User: The target is a YCII-related domain-containing protein from Tumebacillus.

Target sequence: MSQQSAYLYLLSPSRPDLAETSTPEEQSIIGEHFAYLQQLLAEDKLVLAGRTMDFDPIGLCIFYADSPEQAQEIANNDPAVVKGVMTVTVRPYGIALLKGRD

Starting nanobody binder: QVKLEESGGGLVQAGGSLRLSCAASGSTFGIYSMGWFRQAPGKEREFVADIFWSGGSTYYADSVKGRFTIYRDNYKNTVYLQMNSLKPEDTAVYYCNARSAFSWYDYWGQGTQVTVSS

Predicted structure:
Amino acid sequence: MSQQSAYLYLLSPSRPDLAETSTPEEQSIIGEHFAYLQQLLAEDKLVLAGRTMDFDPIGLCIFYADSPEQAQEIANNDPAVVKGVMTVTVRPYGIALLKGRD
Amino acid sequence: QVKLEESGGGLVQAGGSLRLSCAASGSTFGIYSMGWFRQAPGKEREFVADIFWSGGSTYYADSVKGRFTIYRDNYKNTVYLQMNSLKPEDTAVYYCNARSAFSWYDYWGQGTQVTVSS
Repeated sequence: MSQQSAYLYLLSPSRPDLAETSTPEEQSIIGEHFAYLQQLLAEDKLVLAGRTMDFDPIGLCIFYADSPEQAQEIANNDPAVVKGVMTVTVRPYGIALLKGRD
Repeated sequence: QVKLEESGGGLVQAGGSLRLSCAASGSTFGIYSMGWFRQAPGKEREFVADIFWSGGSTYYADSVKGRFTIYRDNYKNTVYLQMNSLKPEDTAVYYCNARSAFSWYDYWGQGTQVTVSS
């Protein structure tokens, strides 16, 4: 088992009104995005995923990867990023406290 | 998937009252907020009221404050809009809206017509 480091995965909509005015095509791509995150969770890589619920939403995920290069590849392979519905930034992240951890 | 069904619209005289209902069905456990928007002929759709599912905090457009009250029944996954002191300017199609933590896109009902006659 490789040494795990955590990364911050920030998603922004490619257009400001996405949530309110999404098209059926955009909704389908967002569904693929959710399935992609579920796969990361099943692979035991995803620590959490969510989004802000205000009127200017951003998505936030914390996940493990073996290297910064792998972390960037995981983010760039997200269907929402590949198909241009969202943009992503990846940064190294230190988990200091996590509920349910000793 | 969340489906939204509105009811309670109709014709009312100015100064009158109506209560709109919106029932959510499907994958509803992730609902974060529900609310109402409206669209009058020839105008942009505008926010009316919103209620957060946890804690029950409410928000209103200035044009309806003091006249409209949003509230919910968590057991039935239903939100209500009590509309009092109705004005002809309140005439619009009213749309139910829901936001869920599990989706980046909003859910919308089909709309219910409210017509306020002078």

Reply: The structures and binding changes here are a model's predictions for each variant, not measurements.

User: How does binding shift, if at all, with the binder mutations Tyr32→Thr and Arg99→Tyr?

Reply: It is predicted to shift sharply downward. In the starting design, our parent, Arg99 of the CDR3 loop hydrogen-bonds to the backbone of target Met53 and rests against target Phe55, while Tyr32 of CDR1 has no consistent contact. The variant cannot be placed reliably, and neither mutation can be blamed alone.

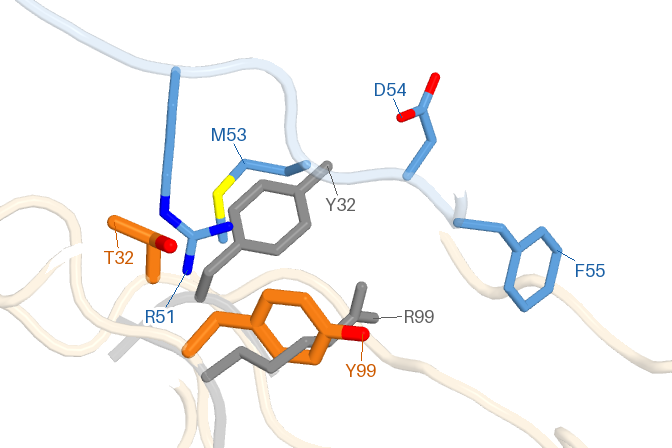
Arg99→Tyr and Tyr32→Thr, with old side chains in gray, new ones in orange, and target Arg51, Met53, Asp54 and Phe55 in blue. Here and below, any dashes link polar atoms that lie close in one sampled model; the text follows the consensus of the predictions, so the two can differ.

User: Would you expect Asp106→Phe to loosen the binder's hold?

Reply: No, the predicted hold is about the same. Asp106, in CDR3, shares a backbone hydrogen bond with target Ala19 and sits near the like charge of target Glu20. Phenylalanine keeps the bond, removes the charge and reaches target Phe55, while binder Arg45 gains a salt bridge to Glu20. These favorable-looking changes bring no clear gain, so the parent stays.

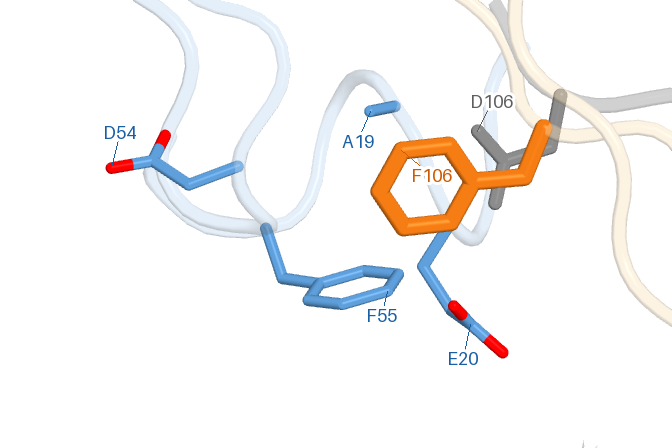
Asp106→Phe with target Ala19, Glu20, Asp54 and Phe55.

User: Is binding lower or higher after Ser100→Ile?

Reply: Neither; the prediction is essentially the same. Ser100, in CDR3, only grazes target Arg51 and Met53. With isoleucine, binder residues 100 and 101 both form backbone hydrogen bonds to Arg51, but framework Trp108 loses its bond to the backbone of target Glu20. Gains and losses may cancel, and the mutation is dropped.

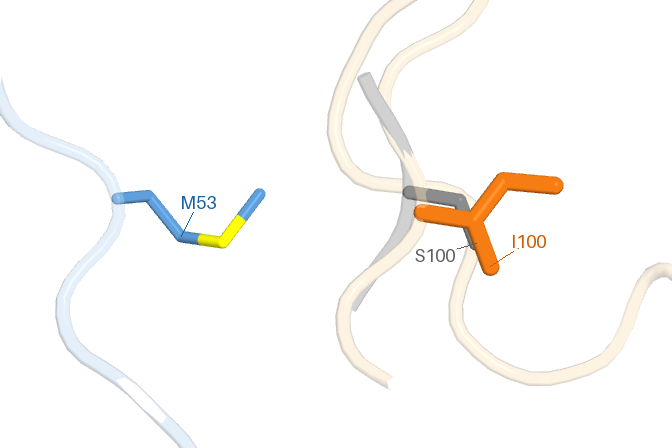
Ser100→Ile beside target Met53.

User: Say whether Asp106→Asn raises binding.

Reply: It doesn't; predicted binding is flat. The neutral amide hydrogen-bonds to target Glu20 and the backbone bond to target Ala19 survives, though binder Tyr105 loses contact with target Ile30. Removing the negative charge seems insufficient by itself, and the parent stands.

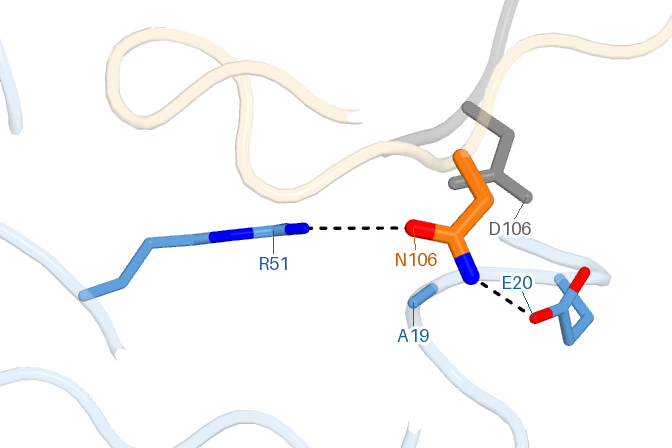
Asp106→Asn with target Ala19, Glu20 and Arg51.

User: Can you tell me how binding shifts with Arg99→Lys and Tyr105→Phe?

Reply: It shifts downward in the prediction, so neither is kept. The parent's Arg99 engages target Met53 and Phe55, and its Tyr105, also in CDR3, lies against target Gln27 and Ile30. Lysine keeps the charge without arginine's flat guanidinium group, and phenylalanine keeps the ring without the hydroxyl. No dependable complex emerges to show which loss matters.

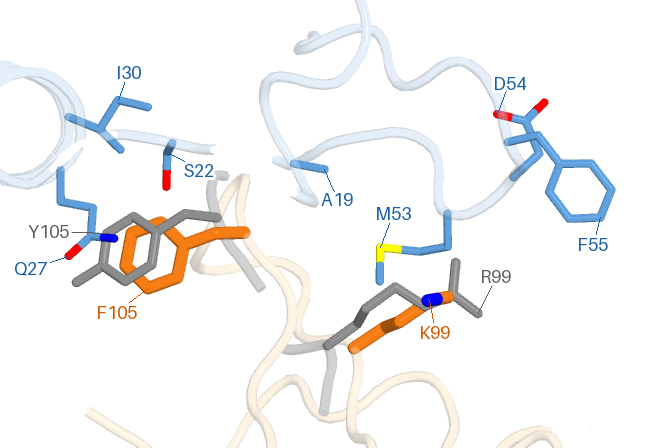
Arg99→Lys and Tyr105→Phe with target residues including Gln27, Ile30, Met53 and Phe55.

User: Would Ala101→Thr with Tyr105→Trp loosen the hold?

Reply: Yes, the modelled hold loosens, and the parent stays. Ala101, in CDR3, just brushes target Met53, while binder Tyr105 leans on target Gln27 and Ile30. Both replacements add bulk, but the variant's position on the target is too uncertain for contacts to explain the decline.

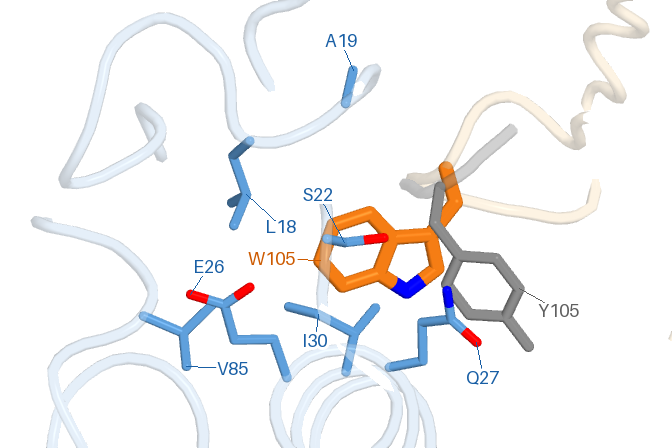
Tyr105→Trp with target residues including Ala19, Ser22, Gln27 and Ile30.

User: Is binding lower or higher after Trp104→Phe and Tyr105→Trp?

Reply: Lower, by prediction, so the pair is set aside. The parent's Trp104, in CDR3, fills a largely hydrophobic pocket formed by target Leu11, Pro13, Ile30, Arg51, Pro57, Ile58, Gly59 and Met86. This round shrinks that ring and enlarges its neighbor. Without a trustworthy structure, the cause remains open.

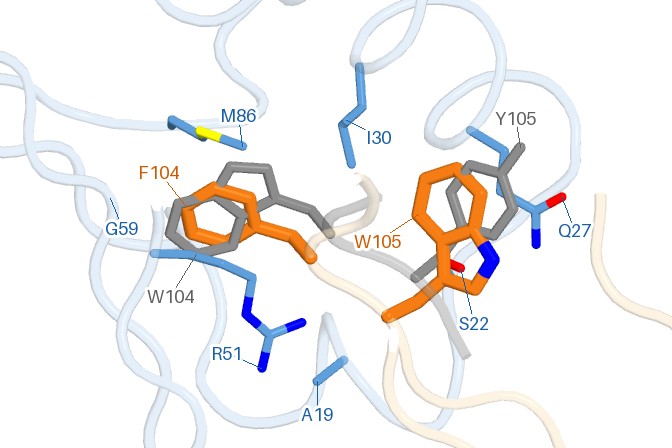
Trp104→Phe and Tyr105→Trp with target residues including Gln27, Ile30, Arg51 and Met86.

User: Say whether Tyr32→Phe raises binding.

Reply: It doesn't; computed binding is flat. Neither ring makes a lasting contact with the target from this CDR1 position, so the hydroxyl probably contributes little here. The parent keeps its tyrosine.

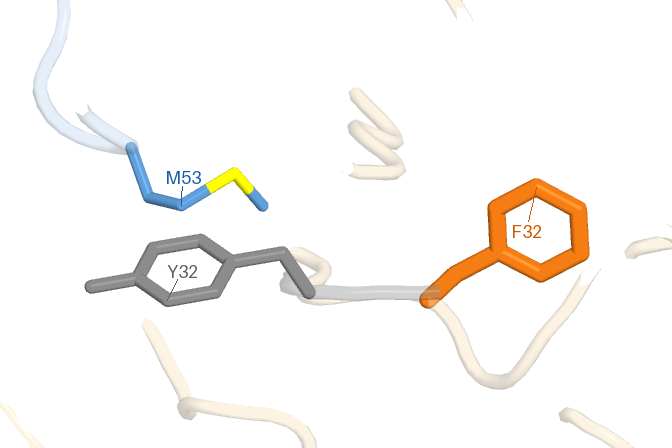
Tyr32→Phe with target Met53.

User: How does binding shift, if at all, with Tyr105→Trp alone?

Reply: It isn't predicted to shift, and the parent stays. Tryptophan retains the contacts with target Gln27 and Ile30 and adds Ala19, while binder Trp108 loses its hydrogen bond to target Glu20. Since this mutation is tolerated alone, the declines in the two paired rounds probably involve its partners or the combinations.

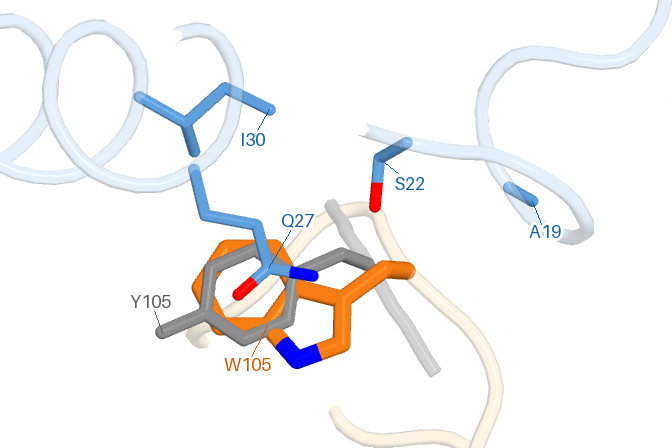
Tyr105→Trp with target Ala19, Ser22, Gln27 and Ile30.

User: Would you expect Asp106→Trp to loosen the hold?

Reply: No, it is predicted to tighten it, and this variant becomes the parent. Tryptophan preserves the backbone bond to target Ala19, removes the like charge beside target Glu20, and lies across both residues and target Phe55. Binder Arg99 does lose its bond to target Met53. Phenylalanine reaches the same three residues without a gain, so the broader indole ring may cover this patch better.

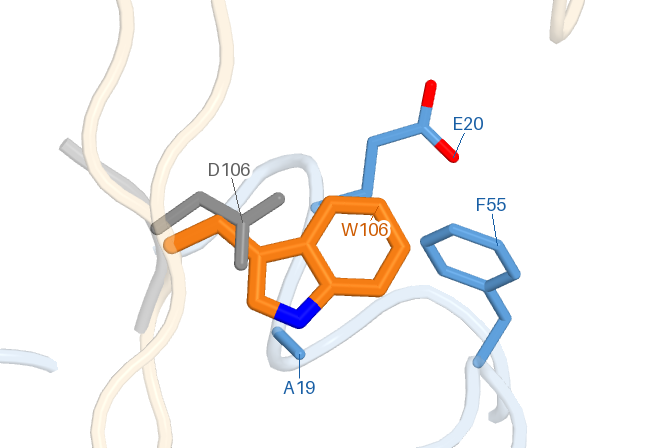
Asp106→Trp with target Ala19, Glu20 and Phe55.

User: Is binding lower or higher after Ser103→Trp and Trp106→Lys?

Reply: Much lower, as modelled, so neither is carried forward. In the parent's CDR3, the Ser103 backbone hydrogen-bonds to target Arg51, and Trp106 covers target Ala19, Glu20 and Phe55. Lysine could complement Glu20 but sacrifices the aromatic surface, and tryptophan at 103 may crowd the loop. Both ideas are conjecture, since the variant has no reliable placement.

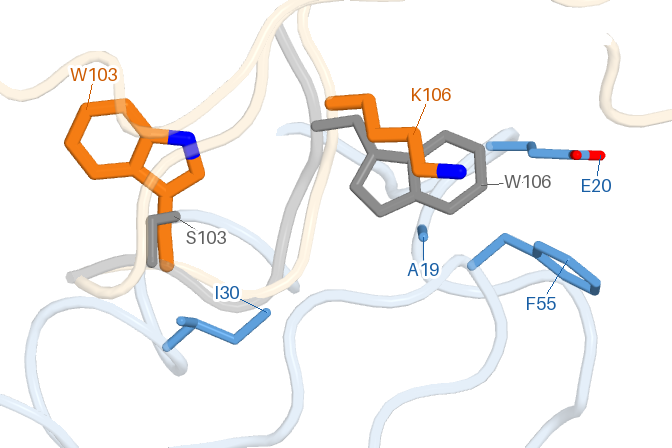
Ser103→Trp and Trp106→Lys with target Ala19, Glu20, Ile30 and Phe55.

User: Say whether Tyr105→Asn raises binding.

Reply: It doesn't; it lowers predicted binding. Asparagine gains a hydrogen bond to target Ser22 and still meets target Gln27, but no longer reaches Ile30 on the same helix. A ring against that nonpolar side chain seems worth more than the new polar bond, which also fits the tolerance for tryptophan. Tyr105 stays.

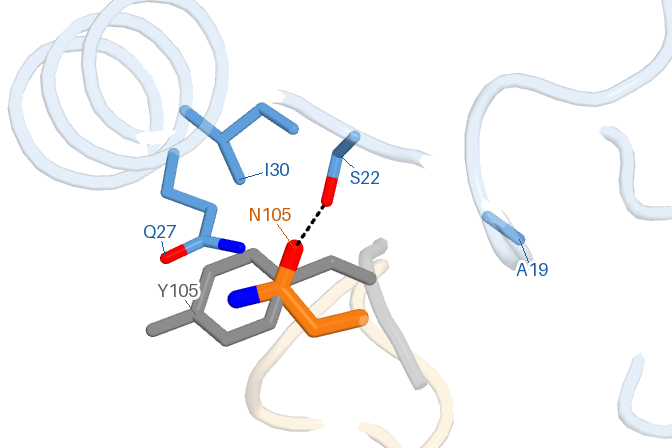
Tyr105→Asn with target Ala19, Ser22, Gln27 and Ile30.

User: Can you tell me how binding shifts with Ala101→Pro?

Reply: It shifts upward in the prediction, giving a new parent. Alanine only skims target Arg51 and Met53, whereas proline settles against Met53 and its backbone accepts a hydrogen bond from Arg51. Binder Tyr32 now touches Met53 too, binder Arg99 regains its bond there, and binder Trp104 reaches target Ala19. Proline restricts the backbone, which may hold CDR3 in a shape that suits this surface.

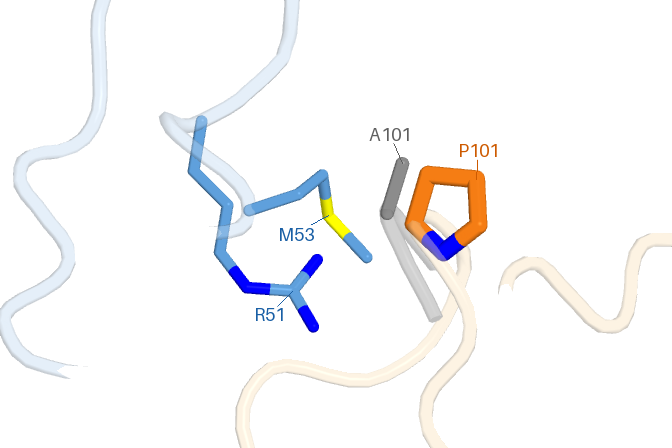
Ala101→Pro with target Arg51 and Met53.

User: Would Phe102→Trp with Ser103→Val loosen the hold?

Reply: No, the expected hold is unchanged, as is the parent. In CDR3, tryptophan rests on target Phe34 just as phenylalanine does, and valine keeps serine's hydrogen bond to target Arg51. That bond uses the binder's backbone, which may explain why the hydroxyl can go.

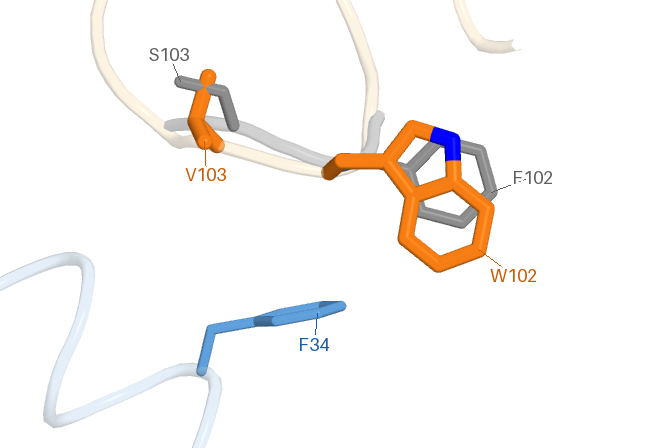
Phe102→Trp and Ser103→Val with target Phe34.

User: Is binding lower or higher after Ser100→Leu?

Reply: Lower, according to the prediction, so serine stays. In this parent Ser100 has a backbone hydrogen bond to target Arg51, and leucine keeps it. The contacts don't explain the loss.

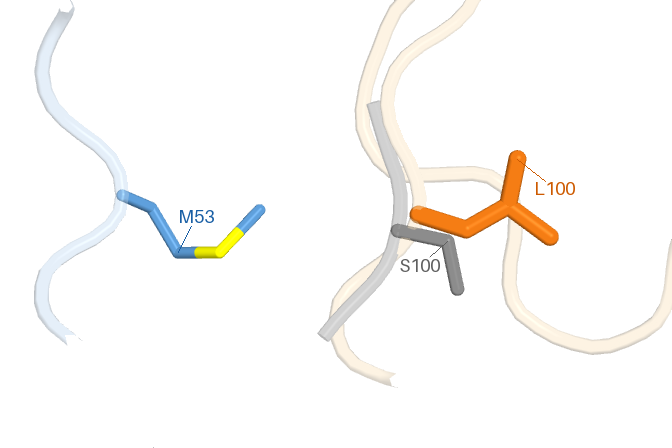
Ser100→Leu beside target Met53.

User: Say whether Phe102→Asn together with Trp104→Phe raises binding.

Reply: It does in the prediction, and both mutations enter the parent. Asn102 largely gives up the contact with target Phe34. Phe104 sits among target Pro13, Leu18, Ala19, Ile30, Arg51, Pro57, Ile58 and Met86, losing Gly59 but adding a backbone hydrogen bond to Arg51. The smaller ring may let the loop seat better. Neither mutation is tested alone, however, and Phe104 fares worse alongside Trp105 in the starting design, so the credit belongs to the pair.

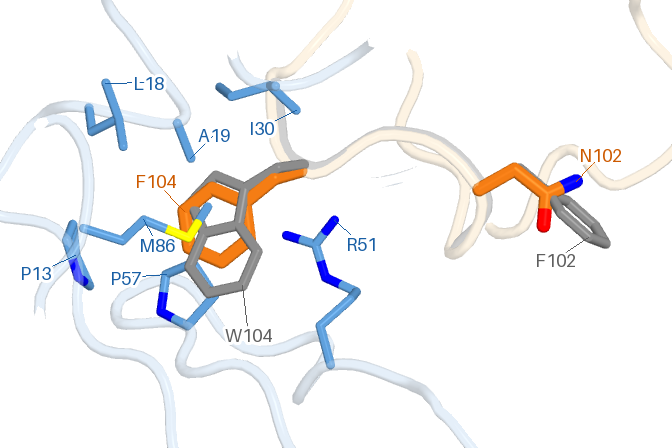
Phe102→Asn and Trp104→Phe with target Pro13, Leu18, Ala19, Ile30, Arg51, Pro57 and Met86.

User: How does binding shift, if at all, with Ser100→Leu on this parent?

Reply: It is predicted to shift steeply downward, and the parent stays. This time leucine loses the backbone bond to target Arg51 and makes only glancing contact with it and Met53. The parent's salt bridge from binder Arg45 to target Glu20 also disappears, as does the contact between binder Phe104 and target Ala19. Isoleucine is tolerated at 100 in the starting design, so bulk may become costly only in the remodelled loop.

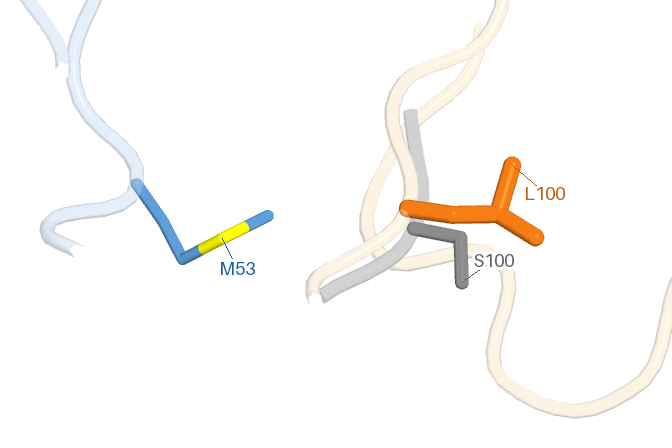
Ser100→Leu with target Met53.

User: Which design comes out best overall?

Reply: The one carrying Ala101→Pro, Phe102→Asn, Trp104→Phe and Asp106→Trp. It is predicted to bind far better than the starting design, with moderate confidence in the modelled interface.

Its sequence: QVKLEESGGGLVQAGGSLRLSCAASGSTFGIYSMGWFRQAPGKEREFVADIFWSGGSTYYADSVKGRFTIYRDNYKNTVYLQMNSLKPEDTAVYYCNARSPNSFYWYWGQGTQVTVSS

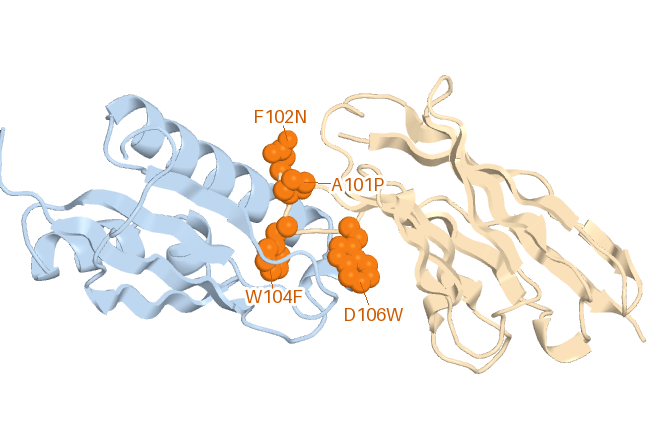
The whole final complex, with the target in pale blue, the binder in pale orange and the side chains that differ from the start as orange spheres.

User: What does this target want from a binder?

Reply: The predictions favor a CDR3 with three neighboring aromatic residues. Phe104, adopted together with Asn102, occupies the hydrophobic pocket around target Pro13, Ile30, Ile58 and Met86. Tyr105 covers target Gln27 and Ile30, where tryptophan is also tolerated in the starting design. Position 106 does best with tryptophan, spanning target Ala19, Glu20 and Phe55.

They also favor proline at 101 against target Met53 and a small serine at 100, in a loop whose backbone bonds to target Arg51 from positions 100, 103 and 104. Binder Arg99 engages target Met53 and Phe55, supported by binder Tyr32 and Phe47 respectively, while framework Arg45 and Trp108 hold target Glu20.

They disfavor leucine at 100 and trading the ring at 105 for asparagine. Replacing Arg99, or introducing Thr101, Trp103 or Lys106 into the binder, also looks risky, though that evidence comes only from paired mutations.